# Tuning a nanobody against an SGNH/GDSL hydrolase

The surface this nanobody covered, on an SGNH/GDSL hydrolase family protein, was made of a helix with exposed hydrophobic side chains and several neighboring loops rich in small residues. All structures and outcomes described here were predicted by computation, and none was measured in an experiment.

The target sequence: MIYTALGDSITFGENATSPAKAYPQLVVSSLNAANSRKVRGFVLARPGWSSHELLDAVLWQDSSMIHLSDVVSVWIGGVDLASTAISSLLTGKLQPDERLLSSYRANLNGILQQVRHLSRANLVCCTQYNPFPNSAAAGEWIGRLNRVTREVAVRHGAKVAPAHQWFEGRQAELIAGYKTGRLQDVLSGSLPIHPNNLGHRAIAEGLAPYIHPAPKPVKRHSVKRHSLKRHKR

The starting nanobody: QVQLAESGGGLVQPGGSLRLSCSASGGFGDIVLAGWYRQAPGKQRELVASILIDDGSVTNYADSVKGRFTISRDNVEKRVYLEMNNLKPEDTAVYYCNALDWSGGYWGQGTQVTVSS

Co-folded model of the target and the binder:
Amino acid sequence: MIYTALGDSITFGENATSPAKAYPQLVVSSLNAANSRKVRGFVLARPGWSSHELLDAVLWQDSSMIHLSDVVSVWIGGVDLASTAISSLLTGKLQPDERLLSSYRANLNGILQQVRHLSRANLVCCTQYNPFPNSAAAGEWIGRLNRVTREVAVRHGAKVAPAHQWFEGRQAELIAGYKTGRLQDVLSGSLPIHPNNLGHRAIAEGLAPYIHPAPKPVKRHSVKRHSLKRHKR
Amino acid sequence: QVQLAESGGGLVQPGGSLRLSCSASGGFGDIVLAGWYRQAPGKQRELVASILIDDGSVTNYADSVKGRFTISRDNVEKRVYLEMNNLKPEDTAVYYCNALDWSGGYWGQGTQVTVSS
């Protein structure tokens, strides 16, 4: 089985102490330990990628790992929110940006369309956790992003892995450099938004159940992976 | 990795002015937020001013420096400045440049500002 993880700094493994401690490799190791099937993992991610940069990568960079993939996970969108969040912090004004959410929707839709075009892989979209649980504004922006993620995922028959739930109530334990959980923590000269090693482990534990190949084609009686036509009427 | 270098510190009389400059190496346009911090002897490092690199009109100042200090950026030269006017003995500190990108936060080595008669 080939698993490819698409994303940004979180998928790249920022604040994991080595690549072996980042969630994509932890998922691979967990699945290999649990069964006799060999799992190989690939990562297409870079720190600082928004949904736009990930779409460009999937469209124009080497996508040979996607062609070979049995399962693809997508974790993106945190960077898309960052400029609005920082501007709100500096000005003291909440400025929701519907154009930002519309752009995120279009880019995520394009990413999933391209993965569907390139492969028969199962698709998994991850929601975003809230790194600032003591900021109501951060909670609202993350909630809106996650609604878009769920809506686009449903359109493409993708599963939704609820990463926001894995972190809820545990941000101080799971986030590198966590201080007060308020947006103002950024003004201390650090960016406390990435999972630490325990955070990557929590992601891998929650995500692993979603990482499986599509069911093999069967006649018309497959109940989990087939279209509305599984029981021709 | 970003490398930061401060300049423009020195000795000045009360009421005088200084301009601090911070240069950054590395990838162009990867810096999201930059700022100036200061640390006086025996005190904790404190924020002086911050600037959003994408929009240099988006700034923040400590209350103790509002109206006297101005942070700005030069996108062509990749520099961030702190104009310090009407300096007071209480402004005496080591001043540090800080920059944030998506990989972390980076600090300069600091420049001494001393305000005394």

Numbering runs sequentially along each chain rather than following an antibody scheme. At the start, the binder's L33, L52, V58 and N60 lay against I86 and L90 of the target helix. Its Y37, L47, N98, L100 and W107 held the target loop from L187 to S190, while its W102 reached in among target residues P47, G48, V79, A82, L191 and I193. Each candidate was made from the running best and compared with it.

1. The swap S103R, in the binder's CDR3 loop, was predicted to improve binding. Serine had only grazed the target's E14 and P47, whereas arginine rested against both and formed a salt bridge with E14. Its length and positive charge probably let it make use of an acidic group that serine could hardly reach. This candidate became the running best.

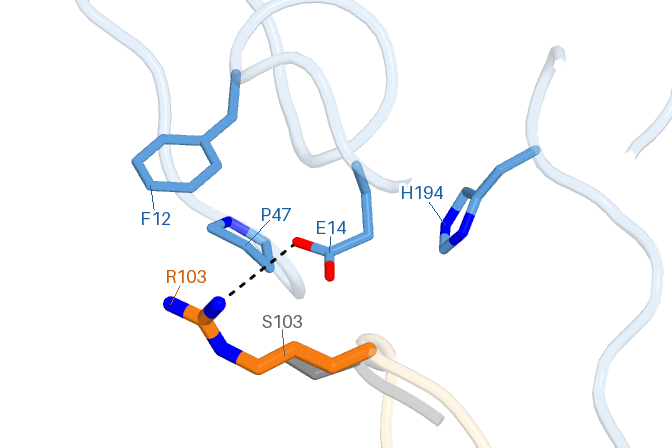
S103R is shown with the old side chain in gray, the new one in orange, and target residues F12, E14, P47 and H194 in blue. Only one of the repeated predictions is pictured each time, with dashes for its possible hydrogen bonds; some don't hold up in repeat predictions, and the text doesn't count them.

2. With L33K in CDR1, the candidate scored far below the running best. Leucine had sat against the target's I86 and L90, and the lysine variant could not be placed reliably. Burying a charge against two hydrophobic side chains is costly, which likely explained the drop. L33 stayed.

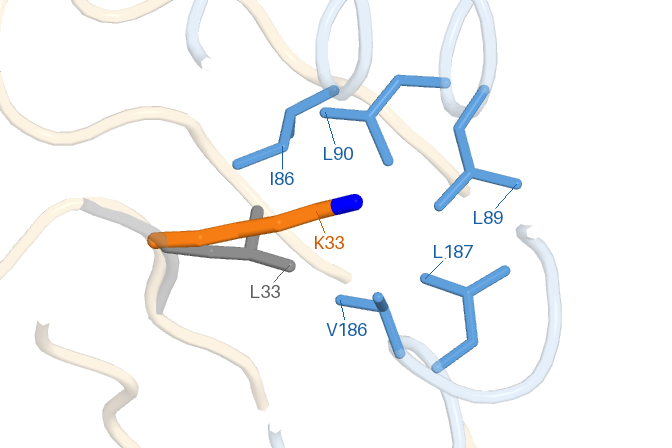
L33K is overlaid on the earlier design's pose, near target residues I86, L90 and L187.

3. Two CDR3 swaps, W102I and R103L, were together predicted to impair binding. Isoleucine kept the target's G48, V79 and A82 but lost P47, L191, I193 and the backbone hydrogen bond to H194. Leucine touched P47 but gave up the E14 salt bridge, and contacts along the target helix also shifted. Either swap could have been responsible, and neither was kept.

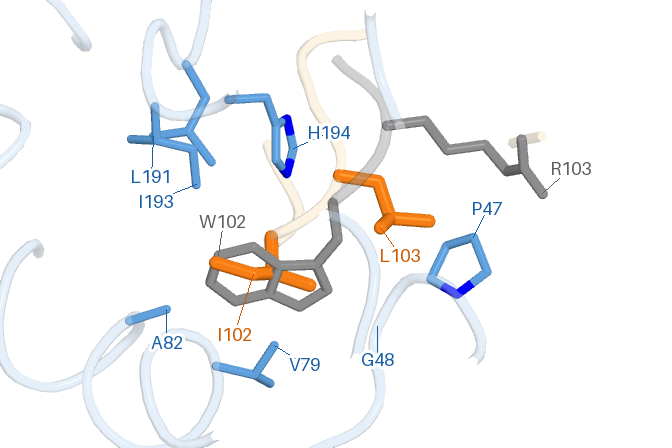
W102I and R103L appear with target residues including P47, V79, A82, I193 and H194.

4. The calculation strongly disfavored R103W in CDR3. Arginine's contacts with the target's E14 and P47 gave way to a model with no dependable binding arrangement. Tryptophan cannot form the salt bridge, but neither could the original serine, so its rigid bulk may have been an additional problem. R103 remained.

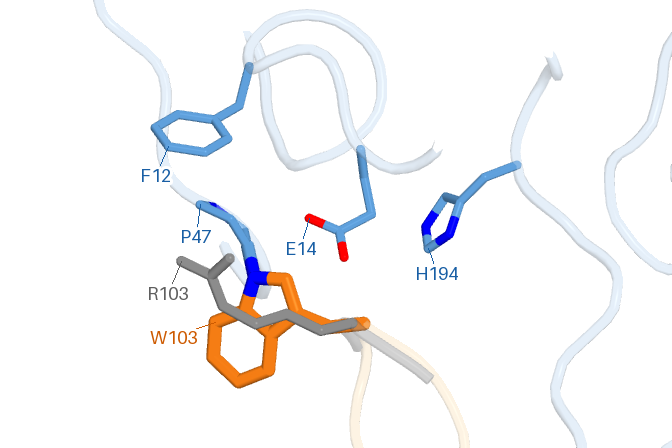
R103W is drawn beside target residues F12, E14, P47 and H194.

5. A candidate carrying L100F and R103S in CDR3 was expected to be a much weaker binder, and it was dropped. Its position on the target was uncertain. Returning to serine removed the charge that paired with the target's E14, but the starting design had settled into place without it. That cast suspicion on phenylalanine, whose ring may not have fitted where leucine lay against the target's G189 and S190.

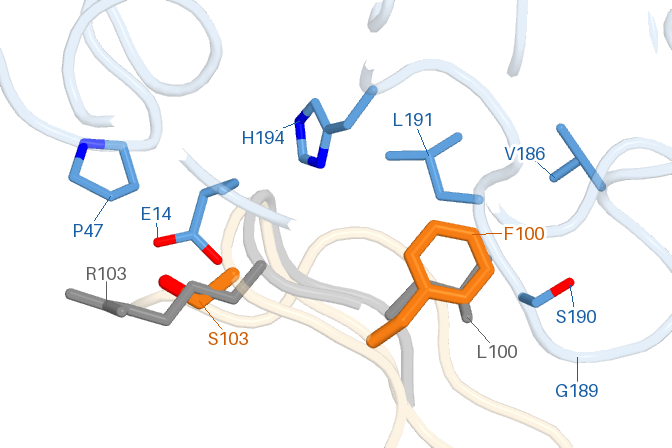
L100F and R103S are shown with target residues including E14, P47, G189 and S190.

6. L52I, in CDR2, was predicted to be tolerated, scoring about level with the running best. Leucine had contacted the target's I86, and isoleucine added S87 and L90, while the binder's W102 lost touch with the target's P47. Either aliphatic side chain seemed to suit the helix, and touching more of it brought no clear benefit. L52 was retained.

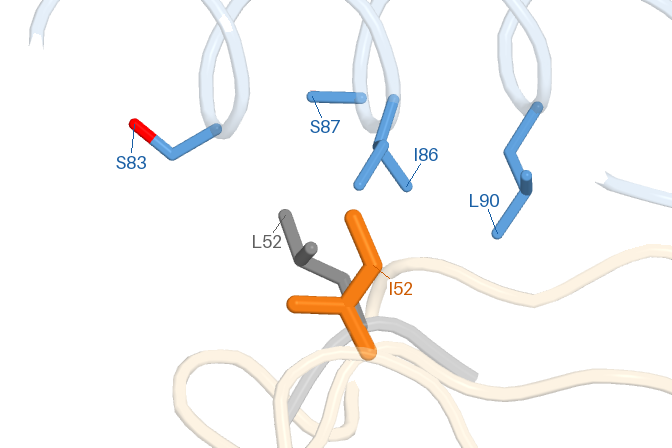
L52I is shown alongside target residues S83, I86, S87 and L90.

7. At the same CDR2 position, L52Y scored below the running best. The nanobody adopted a different pose, with tyrosine against the target's I2 and R40 instead of I86. A large ring may have been awkward at the original site, although such a relocation made any local explanation tentative. The swap was discarded.

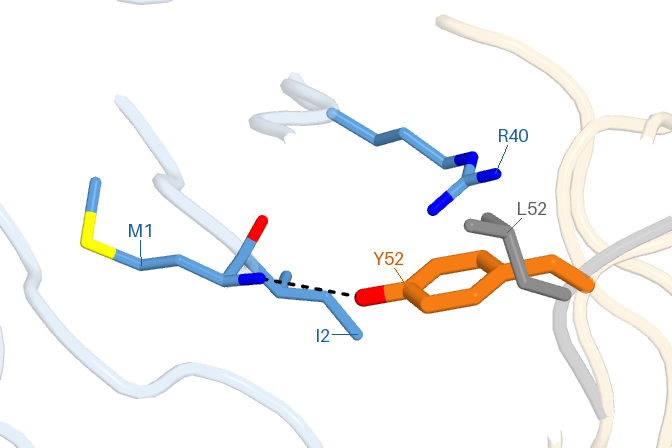
L52Y appears near target residues M1, I2 and R40, with the old binder overlaid on the new pose.

8. Combining V58L in CDR2 with L100P in CDR3 was predicted to be highly damaging. Valine had contacted the target's S87 and L90, and the binder's L100 had covered G189 and S190, but the candidate yielded no trustworthy pose. Proline restricts the backbone and lacks an amide hydrogen, so it may have distorted CDR3, though the effect of V58L could not be separated out. Both were dropped.

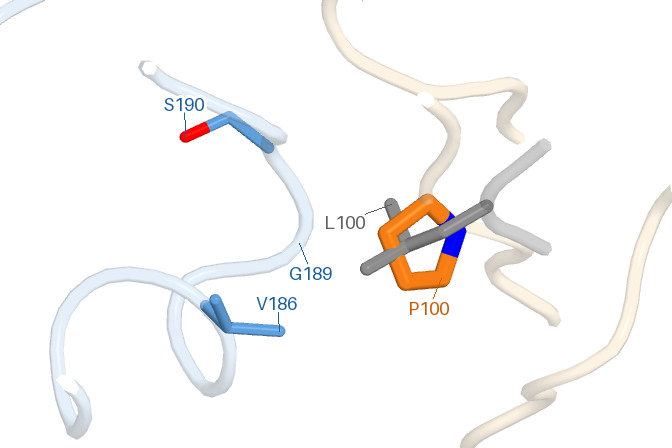
L100P is superimposed on the earlier design's pose, beside target residues V186, G189 and S190.

9. The CDR2 swap V58A left predicted binding essentially unchanged. Alanine only brushed the target's S87, L90 and T91, while the binder's L52 picked up a contact with S87. Valine's packing therefore seemed dispensable, or easily made up by a neighbor. The running best kept V58.

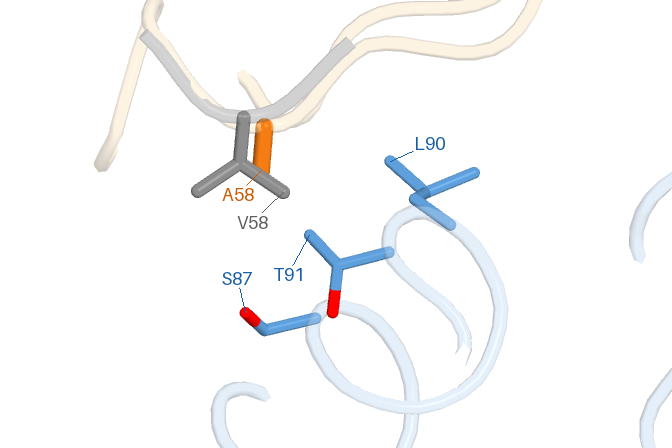
V58A is drawn with target residues S87, L90 and T91.

10. L52K in CDR2 and N98T in CDR3 together scored far below the running best, and neither was carried forward. No reliable placement emerged. Lysine put a charge where leucine had met the target's hydrophobic I86, and the shorter, branched threonine may have missed the hydrogen bond that asparagine made to the backbone of G189. Either could have accounted for the result.

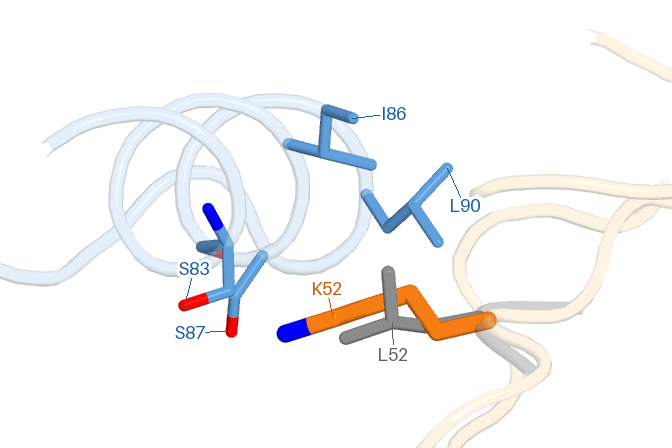
L52K is laid over the earlier design's pose, with target residues S83, I86, S87 and L90.

11. The pairing of T59V in CDR2 with G104L in CDR3 was strongly disfavored by the calculation. The original residues had only skimmed the target's L90 and L191, respectively, so their contacts did not explain why the candidate lacked a dependable pose. Glycine may have allowed a loop shape that leucine could not, but that swap was never tested alone. The running best stood.

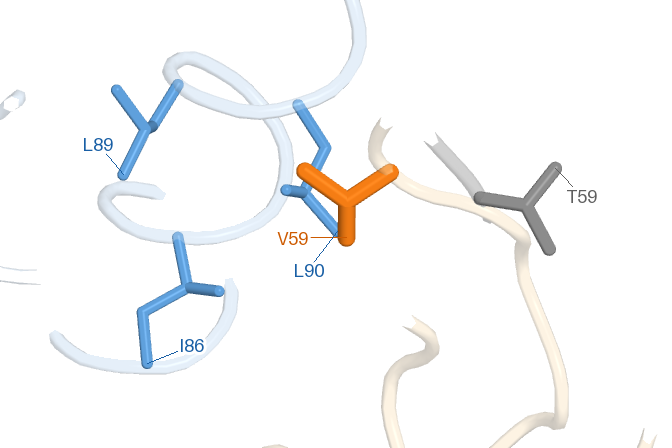
T59V is placed on the earlier design's pose, near target residues I86, L89 and L90.

12. With V32T in CDR1 and L52F in CDR2, the candidate scored about the same as the running best. Its pose differed, however. Both positions left the target's I86, with threonine meeting R40 and F42, and phenylalanine meeting I2 and R40. The resemblance to L52Y suggested that a ring at position 52 encouraged this other placement, and the tie said little about fit at the original site. Neither swap was adopted.

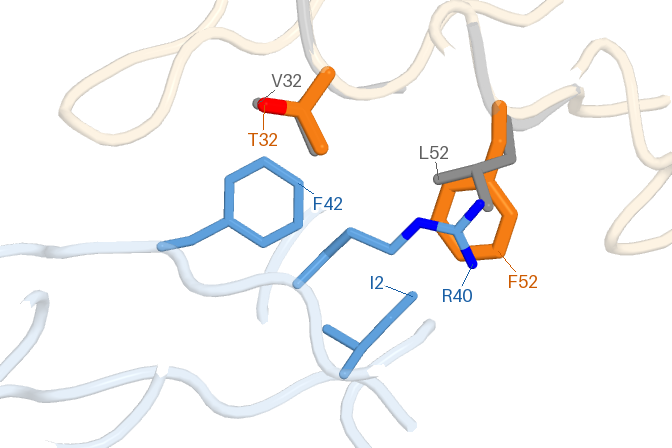
V32T and L52F are shown by target residues I2, R40 and F42, with the old binder overlaid on the new pose.

13. V32L in CDR1 and W102F in CDR3 were jointly predicted to be advantageous. Where valine had scarcely reached the target's I86, leucine nestled against both A82 and I86. Phenylalanine gave up the target's P47 and L191 but kept G48, V79, A82, I193 and the backbone hydrogen bond to H194. The binder's L52 also gained contact with S87, and its D54 formed a hydrogen bond to S83. A closer fit along the helix was a plausible cause, though neither swap could be credited alone. Both entered the running best.

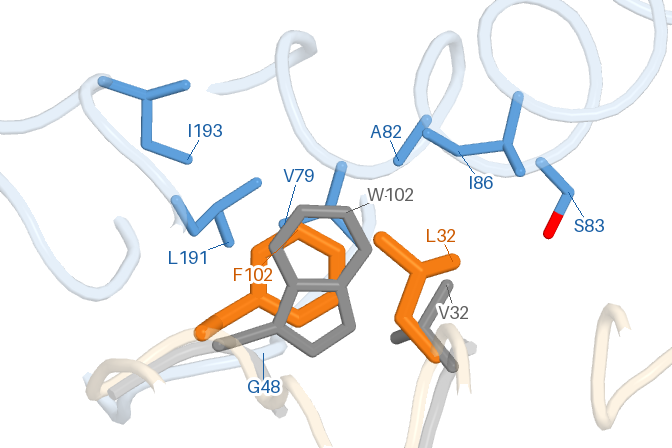
V32L and W102F appear among target residues including G48, V79, A82, I86 and I193.

14. Adding D54T in CDR2 and G105A in CDR3 gave a candidate expected to be a stronger binder. Threonine preserved aspartate's hydrogen bond to the target's S83, and alanine lightly touched G189 and S190 where glycine had grazed only G189. Such similar contacts did not explain the gain. Removing a charge near the interface or stiffening CDR3 might have helped. This candidate became the running best.

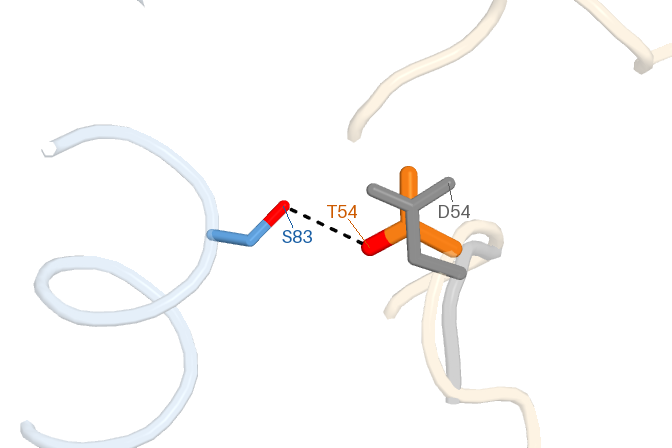
D54T is shown next to target residue S83.

15. The CDR3 swaps N98H and F102Y were predicted to impair binding severely. Histidine still formed a hydrogen bond to the backbone of the target's G189. Tyrosine kept most of phenylalanine's contacts but lost I193, and the binder's L100 came away from G189. These changes looked small for so large a drop. A polar hydroxyl in hydrophobic surroundings, or histidine crowding the loop, may have contributed. Neither swap was kept.

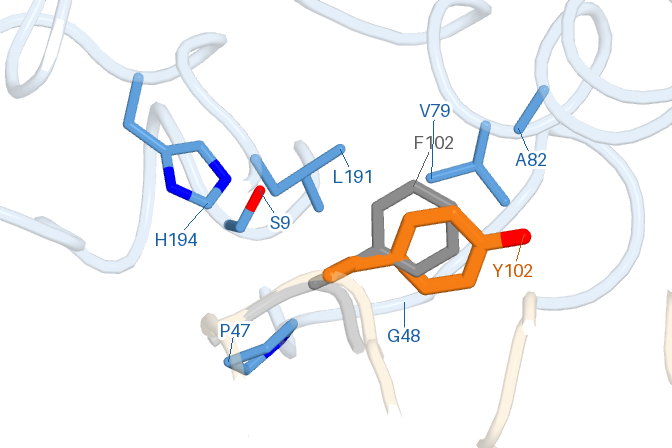
F102Y is drawn with target residues including S9, G48, V79, A82 and H194.

The best design overall was candidate 14, carrying V32L, D54T, W102F, S103R and G105A. It scored far above the starting nanobody, and its interface was predicted with confidence.

Its sequence: QVQLAESGGGLVQPGGSLRLSCSASGGFGDILLAGWYRQAPGKQRELVASILITDGSVTNYADSVKGRFTISRDNVEKRVYLEMNNLKPEDTAVYYCNALDFRGAYWGQGTQVTVSS

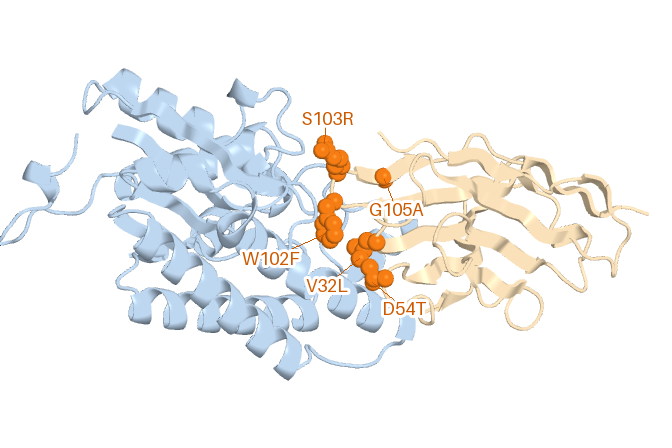
The whole final complex is shown with the target in pale blue, the binder in pale orange, and side chains that differ from the start as orange spheres.

Along the target helix, the predictions favored aliphatic side chains. The binder's L32, L33 and L52 gathered around the target's I86, with T54 supplying a hydrogen bond to S83. Position 52 also accepted isoleucine, and position 58 accepted alanine. At the target's L187 to S190 loop, the favored designs kept the binder's Y37 and N98 for hydrogen bonds to the backbone, supported by packing from L47, L100 and W107. In CDR3, they carried phenylalanine or tryptophan at 102, against the target's V79, A82 and I193, and arginine at 103 to pair with E14.

The predictions argued against lysine at binder position 33 and tryptophan at 103, and rings at 52 came with a different pose. Other warnings came only from paired swaps and were less certain: lysine at 52, replacing N98 or L100, isoleucine or tyrosine at 102, and T59V with G104L. Overall, the calculation favored a binder that met the helix with moderately sized hydrophobic side chains, the loop backbone with hydrogen bonds, and the target's E14 with a positive charge.